Substitutions in a minibinder directed at an RsbRD N-terminal domain

A tyrosine on a helix of the target, with small and aliphatic residues on one side and charged residues on the other, is the landmark of this site. The target is a bacterial RsbT co-antagonist protein RsbRD N-terminal domain-containing protein, possibly a single domain of it, and the binder has 90 residues. All structures and outcomes below are unverified predictions from a structural model, not measurements.

Target sequence: MLSSKLIQLVEDHWEQITRRVIGEIRRDPELAHLGQLPDSELIEWSGNIIRNLDLWLVSGRTKEIGDTYESLGRRRYQEDIPLRELVRGTQTLKAVMVDFVRSQGLHQTAVDIYAEEELDYLVGRFFDIVLYHGVKGYEEELRKESAQPGVAGAQTAGS

Starting binder sequence: SNEAFLAEVAELREGLDEELYREVVRIMREHPGDEDAQVAAVRELVRDDPLGQRLRAALRRHGFTDPEEIAESVGFIILNFARREWLARQ

Predicted structure:
């Protein structure tokens, strides 16, 4: 099975994958804040990751993917989602996606065997981009808030 | 075993030199979004290439015997060696 067919399989089952992701997030006590986001936002997030993986594999536009996930990182800060939950939630989505691909395993040809291994590697690289830029966007938003005038506790040492 | 096969294939990745890399990327650009066409073109490109020959030998060592399956697999593997490198450079 060619790697494009494995990605197509993920896209064809994106709703099933997304339902599993949301279920995993909401039953994970370490994701209490992320799990409180509306279904529509979690569905958008999961569906966008699947679509952006496919686009990245075809286009190679790493900077555009990075900019997208920096924006998401800023949004997670604005939503009061802890940084650790941004990371763990993203890891949960990756794990569900990888587990789905492995559950489809038809390892009869050299192509099938190699395609799954190659997809696992490229998914890993994609999620490295997503995580790095998500953290970067989050940190930038945190830094802006810390630098705002009127952080009174830090500025009251004068008297 | 599949792990032994994948390990041997991974060792052969170093056989993708800059010239072959650029030829495969050219094929990727000539057939955008058409992986089947890309595989077909790469399989022809590497018919006499040392990397193609080493991959065919590796496939035979691991029990793959159909010449057409082997040729398609070689094209697919080399395409993905190049795609991995291409994505890393982006």
């Amino acid at each position: 099975m060619l790697s494009s067919k494995l990605i197509q399989l993920v896209e064809d089952h994106w709703e099933q994958i997304t339902r599993r992701v949301i279920g995993e997030i909401r039953r994970d006590p370490e994701l209490a804040h992320l799990g409180q986001l509306p279904d529509s936002e979690l569905i958008e997030w999961s569906g966008n990751i699947i679509r952006n993986l496919d686009l990245w594999l075809v286009s190679g536009r790493t900077k555009e993917i990075g900019d997208t996930y920096e924006s998401l990182g800023r949004r997670r800060y604005q939503e009061d989602i802890p940084l650790r939950e941004l990371v763990r939630g993203t890891q949960t989505l990756k794990a569900v996606m990888v587990d789905f691909v492995r559950s489809q395993g038809l390892h009869q040809t050299a192509v099938d065997i190699y395609a799954e291994e190659e997809l696992d590697y490229l998914v890993g690289r994609f999620f490295d981009i997503v995580l790095y830029h998500g953290v970067k966007g989050y940190e930038e938003e945190l830094r802006k808030e810390s630098a705002q005038p009127g952080v009174a506790g830090a500025q009251t040492a004068g008297s | 075993s599949n792990e032994a096969f994948l390990a041997e294939v991974a060792e052969l990745r170093e056989g993708l030199d800059e010239e072959l890399y650029r030829e495969v990327v050219r094929i990727m650009r000539e057939h955008p979004g058409d992986e089947d066409a890309q595989v077909a073109a790469v399989r022809e490109l590497v018919r006499d290439d040392p990397l193609g020959q080493r991959l065919r030998a590796a496939l035979r060592r691991h029990g793959f015997t159909d010449p057409e399956e082997i040729a398609e697999s070689v094209g697919f593997i080399i395409l993905n060696f190049a795609r991995r490198e291409w994505l890393a450079r982006q």

In the starting design, the first lead, binder helices 1 and 5 meet target Ala110, Val111, Ile113 and Tyr114, the landmark tyrosine. Binder Arg13 and Arg84 form salt bridges with target Glu118, binder Glu35 hydrogen-bonds to target Ser3 and Ser4, and the end of helix 5 reaches target Trp56 and Leu122. Substitutions always refer to the binder.

For N2R, the predicted binding outlook is neutral. In helix 1, arginine keeps the contact that asparagine makes with target Ile113 and adds a salt bridge to target Glu116, while binder Phe5 loses target Ala110. A charge pair exposed to water may be worth little, and the lead is unchanged.

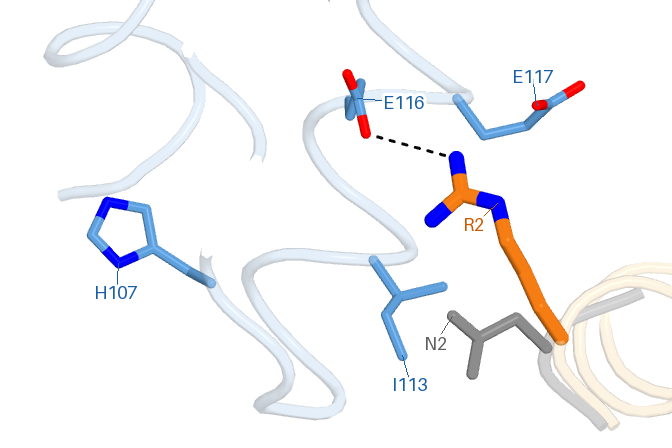
N2R near target Ile113 and Glu116, with the old side chain in gray, the new one in orange and target residues in blue. In every panel, a dashed line is a polar contact in that particular model; the text counts only contacts that most of the models share.

The S73A variant is predicted to bind more strongly than the current lead. Serine and alanine alike only graze target Ala110 and Val111 from helix 5, so direct contacts do not explain the gain. Alanine favors a helix and removes a hydroxyl from nonpolar surroundings, either of which could help. Elsewhere, binder Glu35 gains contacts with target Met1 and Leu2, while contacts with target Thr109 lapse. This candidate becomes the lead.

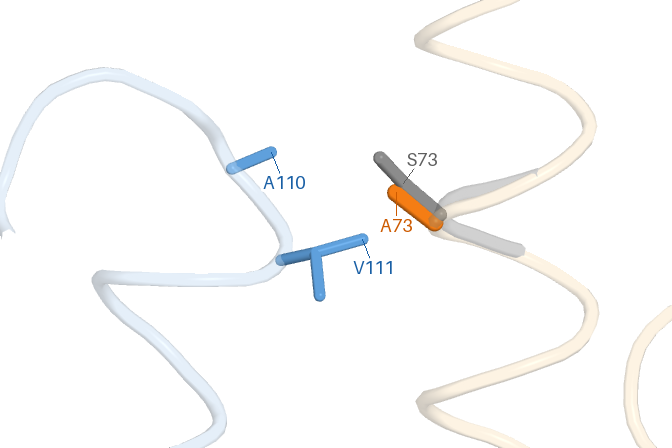
S73A beside target Ala110 and Val111.

For P32E+E69Q, the computed effect on binding has no clear direction. Glu32, in a binder loop, reaches target Val58, which the proline does not. In helix 5, Gln69 gives up the glutamate's hydrogen bond to the backbone of target Ala110 and only brushes target Thr109. The changes may offset each other or both be minor, and neither is kept.

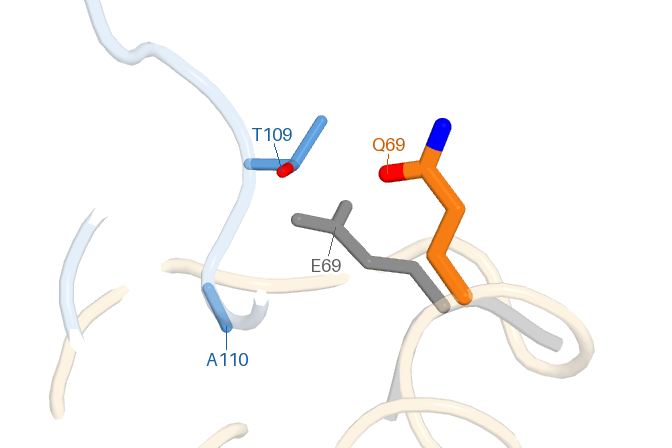
E69Q with target Thr109 and Ala110.

The E35I+L59F change decreases the predicted affinity for the target. Binder Glu35, in helix 3, hydrogen-bonds to target Ser4 and the backbone of Leu2 and Ser3, whereas isoleucine merely rests against Ser4. In helix 4, Phe59 gains a contact with target Val111 where leucine only skims Ala110. The missing polar anchor is a plausible cause, although the substitutions are not tested apart. Both are discarded.

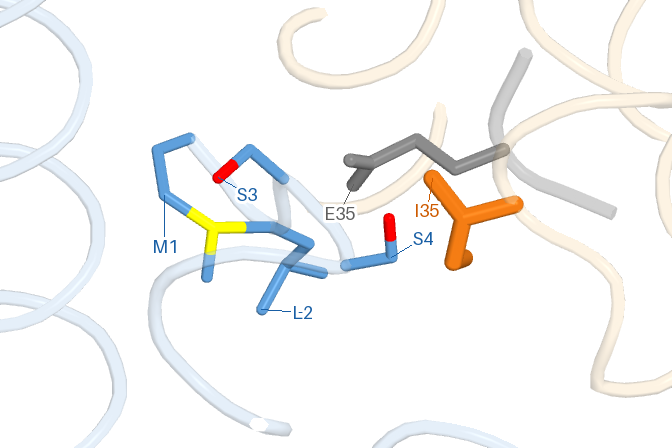
E35I at target Met1, Leu2, Ser3 and Ser4.

As a variant of the current lead, R83P+L87M is modelled as a far weaker binder. Position 83 loses its contact with target Leu2, and Met87 lies against target Arg125 instead of Trp56. Proline cannot donate a backbone hydrogen bond and may distort helix 5, which would fit the contacts also lost by binder Asn80 and Trp86. The methionine may share the blame, and the lead stands.

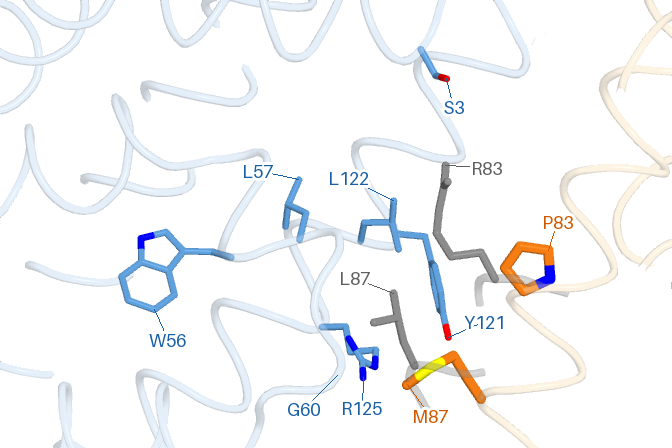
R83P+L87M with target Ser3, Trp56, Leu122 and Arg125.

Given I77Y, the candidate is expected to roughly equal the current lead. The tyrosine, in helix 5, retains contact with target Tyr114 and extends to target Ala110, hydrogen-bonding to its backbone. Binder Asn80, however, loses Tyr114, and binder Glu35 loses its bond to target Leu2. A ring evidently fits here without a net benefit in this case, so Ile77 stays.

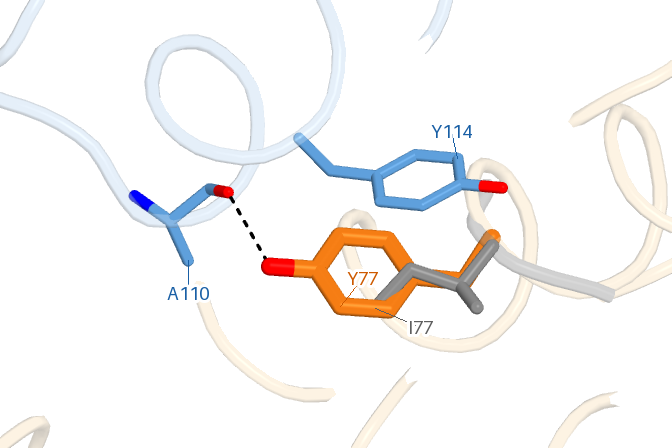
I77Y with target Ala110 and Tyr114.

The predicted binding outlook for E72I+L87I is negative. Both helix 5 positions loosen their hold: Ile72 hardly reaches target Val111, which the glutamate contacts, and Ile87 makes only glancing contact with target Trp56 and Leu122. Isoleucine branches closer to the backbone than leucine and may be the wrong shape to reach the tryptophan, though the two effects cannot be separated. The pair is dropped.

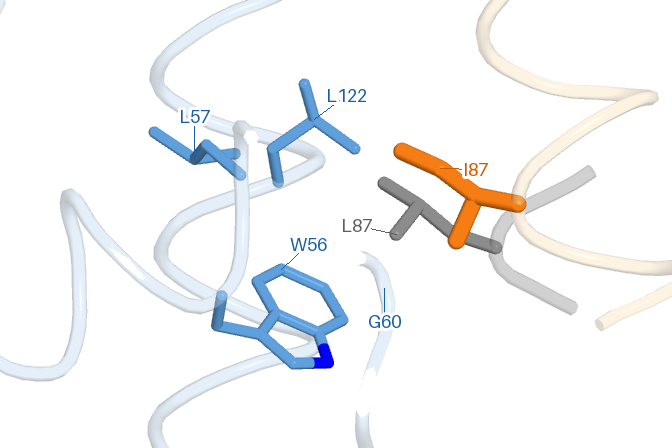
L87I near target Trp56, Leu57 and Leu122.

The E72Y variant is expected to bind on par with the current lead. Tyrosine lies against target Val111 as glutamate does, suggesting that this contact does not require a negative charge. Binder Phe5 and Leu87 gain nonpolar contacts, while binder Glu35 loses a bond to target Ser3. Glu72 is retained.

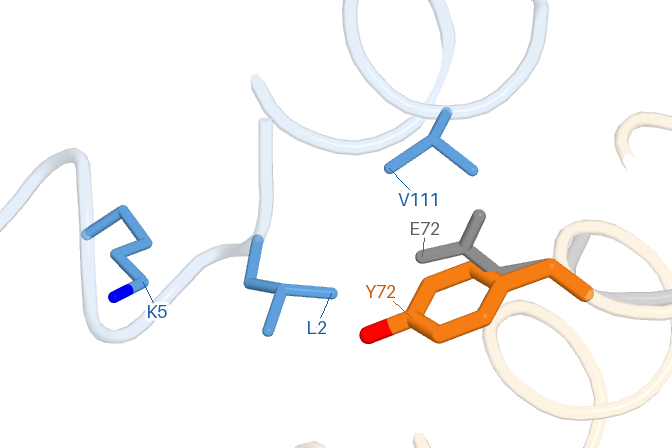
E72Y with target Leu2, Lys5 and Val111.

With Q38E+F64M, predicted binding moves upward. Position 38, in helix 3, has no persistent target contact as either residue. At loop position 64, the contact shifts from target Ala110 to Val111, and binder Phe5 and Ala73 pick up Ala110 and Val111, respectively. Flexible methionine may let this nonpolar cluster settle, but an indirect effect of Glu38 cannot be excluded. Both substitutions enter the lead.

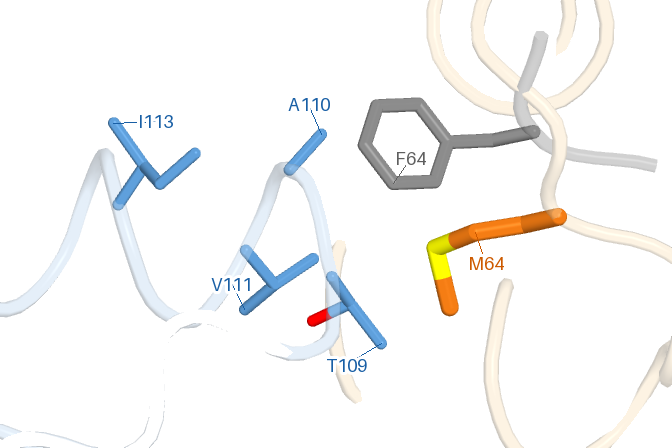
F64M among target Thr109, Ala110, Val111 and Ile113.

A88E does not appreciably alter the computed affinity. Near the end of helix 5, alanine scarcely meets target Arg125, whereas glutamate forms a salt bridge with it and a hydrogen bond to target Tyr121. The cost of desolvating and ordering these groups may cancel what the bonds provide, and the substitution is not adopted.

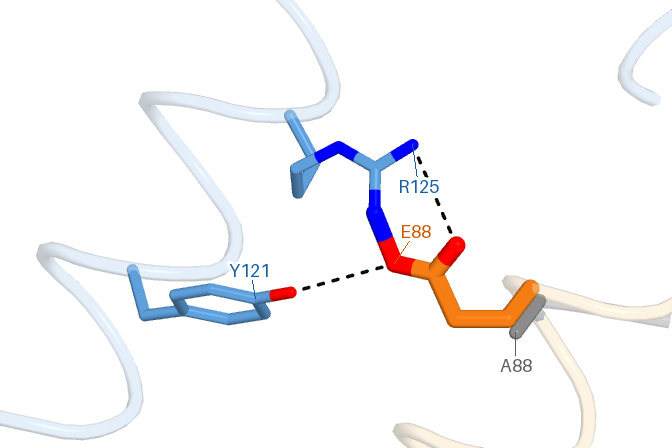
A88E with target Tyr121 and Arg125.

R89A is modelled as about as effective a binder as the current lead. Neither side chain at this helix 5 position stays in contact with the target, which is consistent with the outcome. Added contacts from binder Met64 and Phe76 bring no evident benefit, and Arg89 remains.

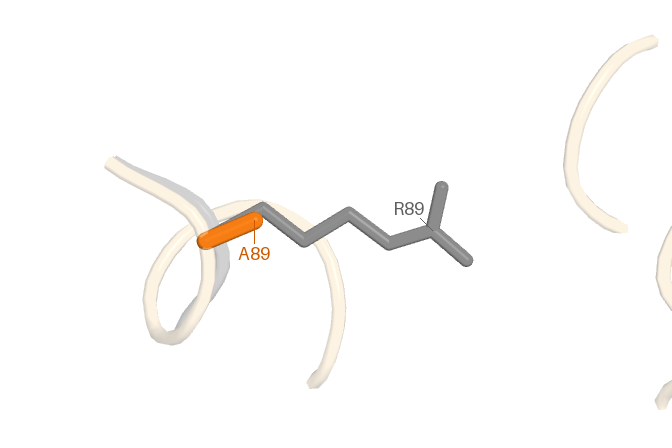
R89A, with no target residue close enough to be drawn.

Given A88Q, the candidate is expected to match the current lead. Glutamine, like alanine, only grazes target Arg125. Small, neutral polar and acidic side chains all fare alike, so position 88 appears to contribute little and keeps its alanine.

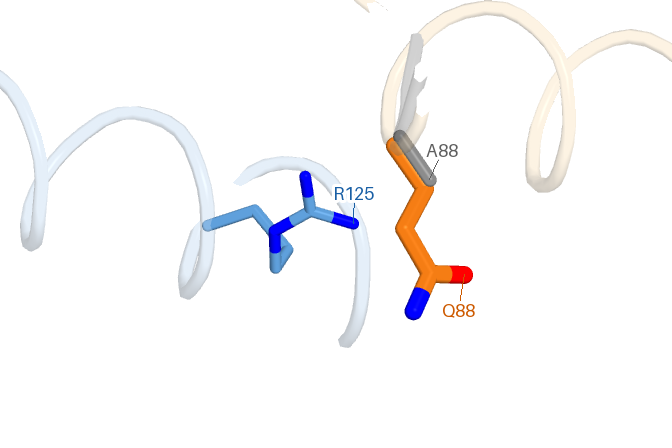
A88Q beside target Arg125.

For N2Y+F81W, the predicted outlook is strongly negative. Binder Tyr2 adds target Ala110 to the existing Ile113 contact, while Trp81 in helix 5 engages target Tyr114 as faintly as phenylalanine does. Binder Asn80 loses target Glu118. These contacts do not explain so large a decline; crowding by either larger side chain is one possibility. Neither is carried forward.

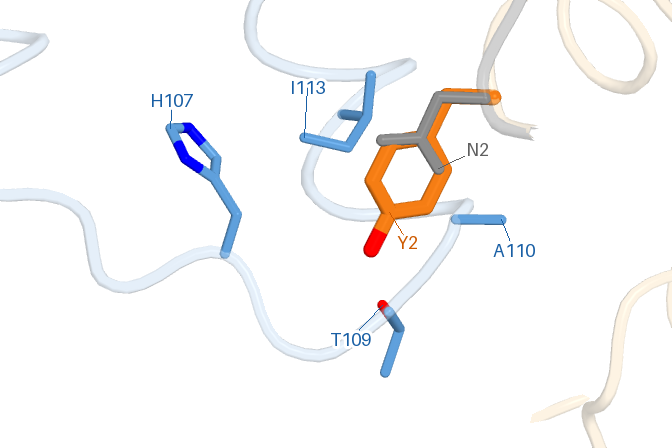
N2Y near target Thr109, Ala110 and Ile113.

The L87Q+Q90H variant is predicted to bind far more weakly than the current lead. Polar Gln87 only skims target Trp56, Leu122 and Arg125, and His90, at the binder's C terminus, loses the contact with target Gly60. Farther away, binder Glu35 loosens from target Ser4 and binder Phe76 from target Val111. Releasing this end of the binder may unsettle the wider interface, and the lead is unchanged.

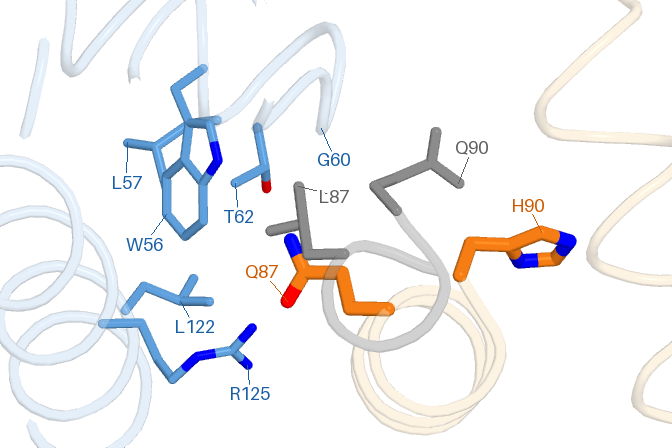
L87Q+Q90H with target Trp56, Gly60, Leu122 and Arg125.

With F5W+I77F, the computed direction of binding is upward. In helix 1, Trp5 keeps the contact with target Ala110, adds target Ile113 and hydrogen-bonds to the Ala110 backbone, which a phenylalanine side chain cannot do. Binder Phe77 spans target Val111 and Tyr114, where isoleucine contacts only the latter. Binder Phe81 also closes on Tyr114, although binder Leu6 loses it. The rings probably cover this surface more fully, but neither can be credited alone. Both are kept.

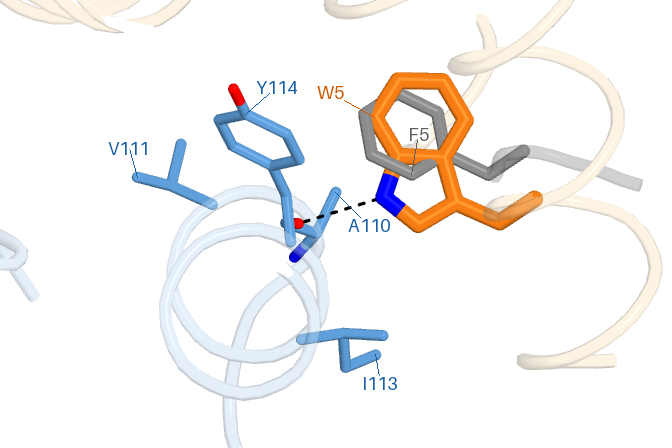
F5W with target Ala110, Val111, Ile113 and Tyr114.

The best design is therefore F5W+Q38E+F64M+S73A+I77F. It is predicted to bind far better than the starting design, with a confidently modelled interface.

Final binder sequence: SNEAWLAEVAELREGLDEELYREVVRIMREHPGDEDAEVAAVRELVRDDPLGQRLRAALRRHGMTDPEEIAEAVGFFILNFARREWLARQ

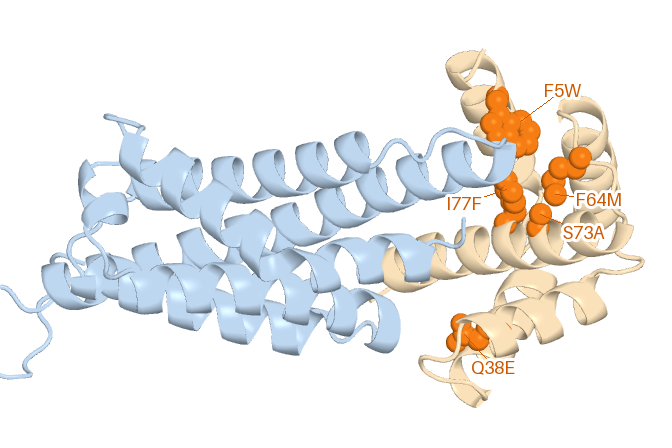
The final complex, with the target in pale blue, the binder in pale orange and side chains that differ from the start as orange spheres.

The predictions favor close, largely nonpolar coverage of target Ala110, Val111, Ile113 and Tyr114. The binder supplies it with aromatic Trp5, Phe76, Phe77 and Phe81, aliphatic Leu6 and Val9, and flexible Met64, with alanine preferred to serine at position 73. Binder Glu35 provides a hydrogen-bonding anchor at target Ser4, and binder Arg84 a positive partner for target Glu118. At the end of helix 5, binder Trp86 covers target Val58 to Gly60, and binder Leu87 meets target Trp56 and Leu122. Every candidate replacing that leucine is predicted to bind less well, although each carries a second substitution.

With the same caveat about paired changes, the predictions argue against a nonpolar residue at binder position 35, proline within helix 5, and enlarging positions 2 and 81 together. Extra salt bridges to target Glu116 or Arg125 are tolerated but bring no predicted gain.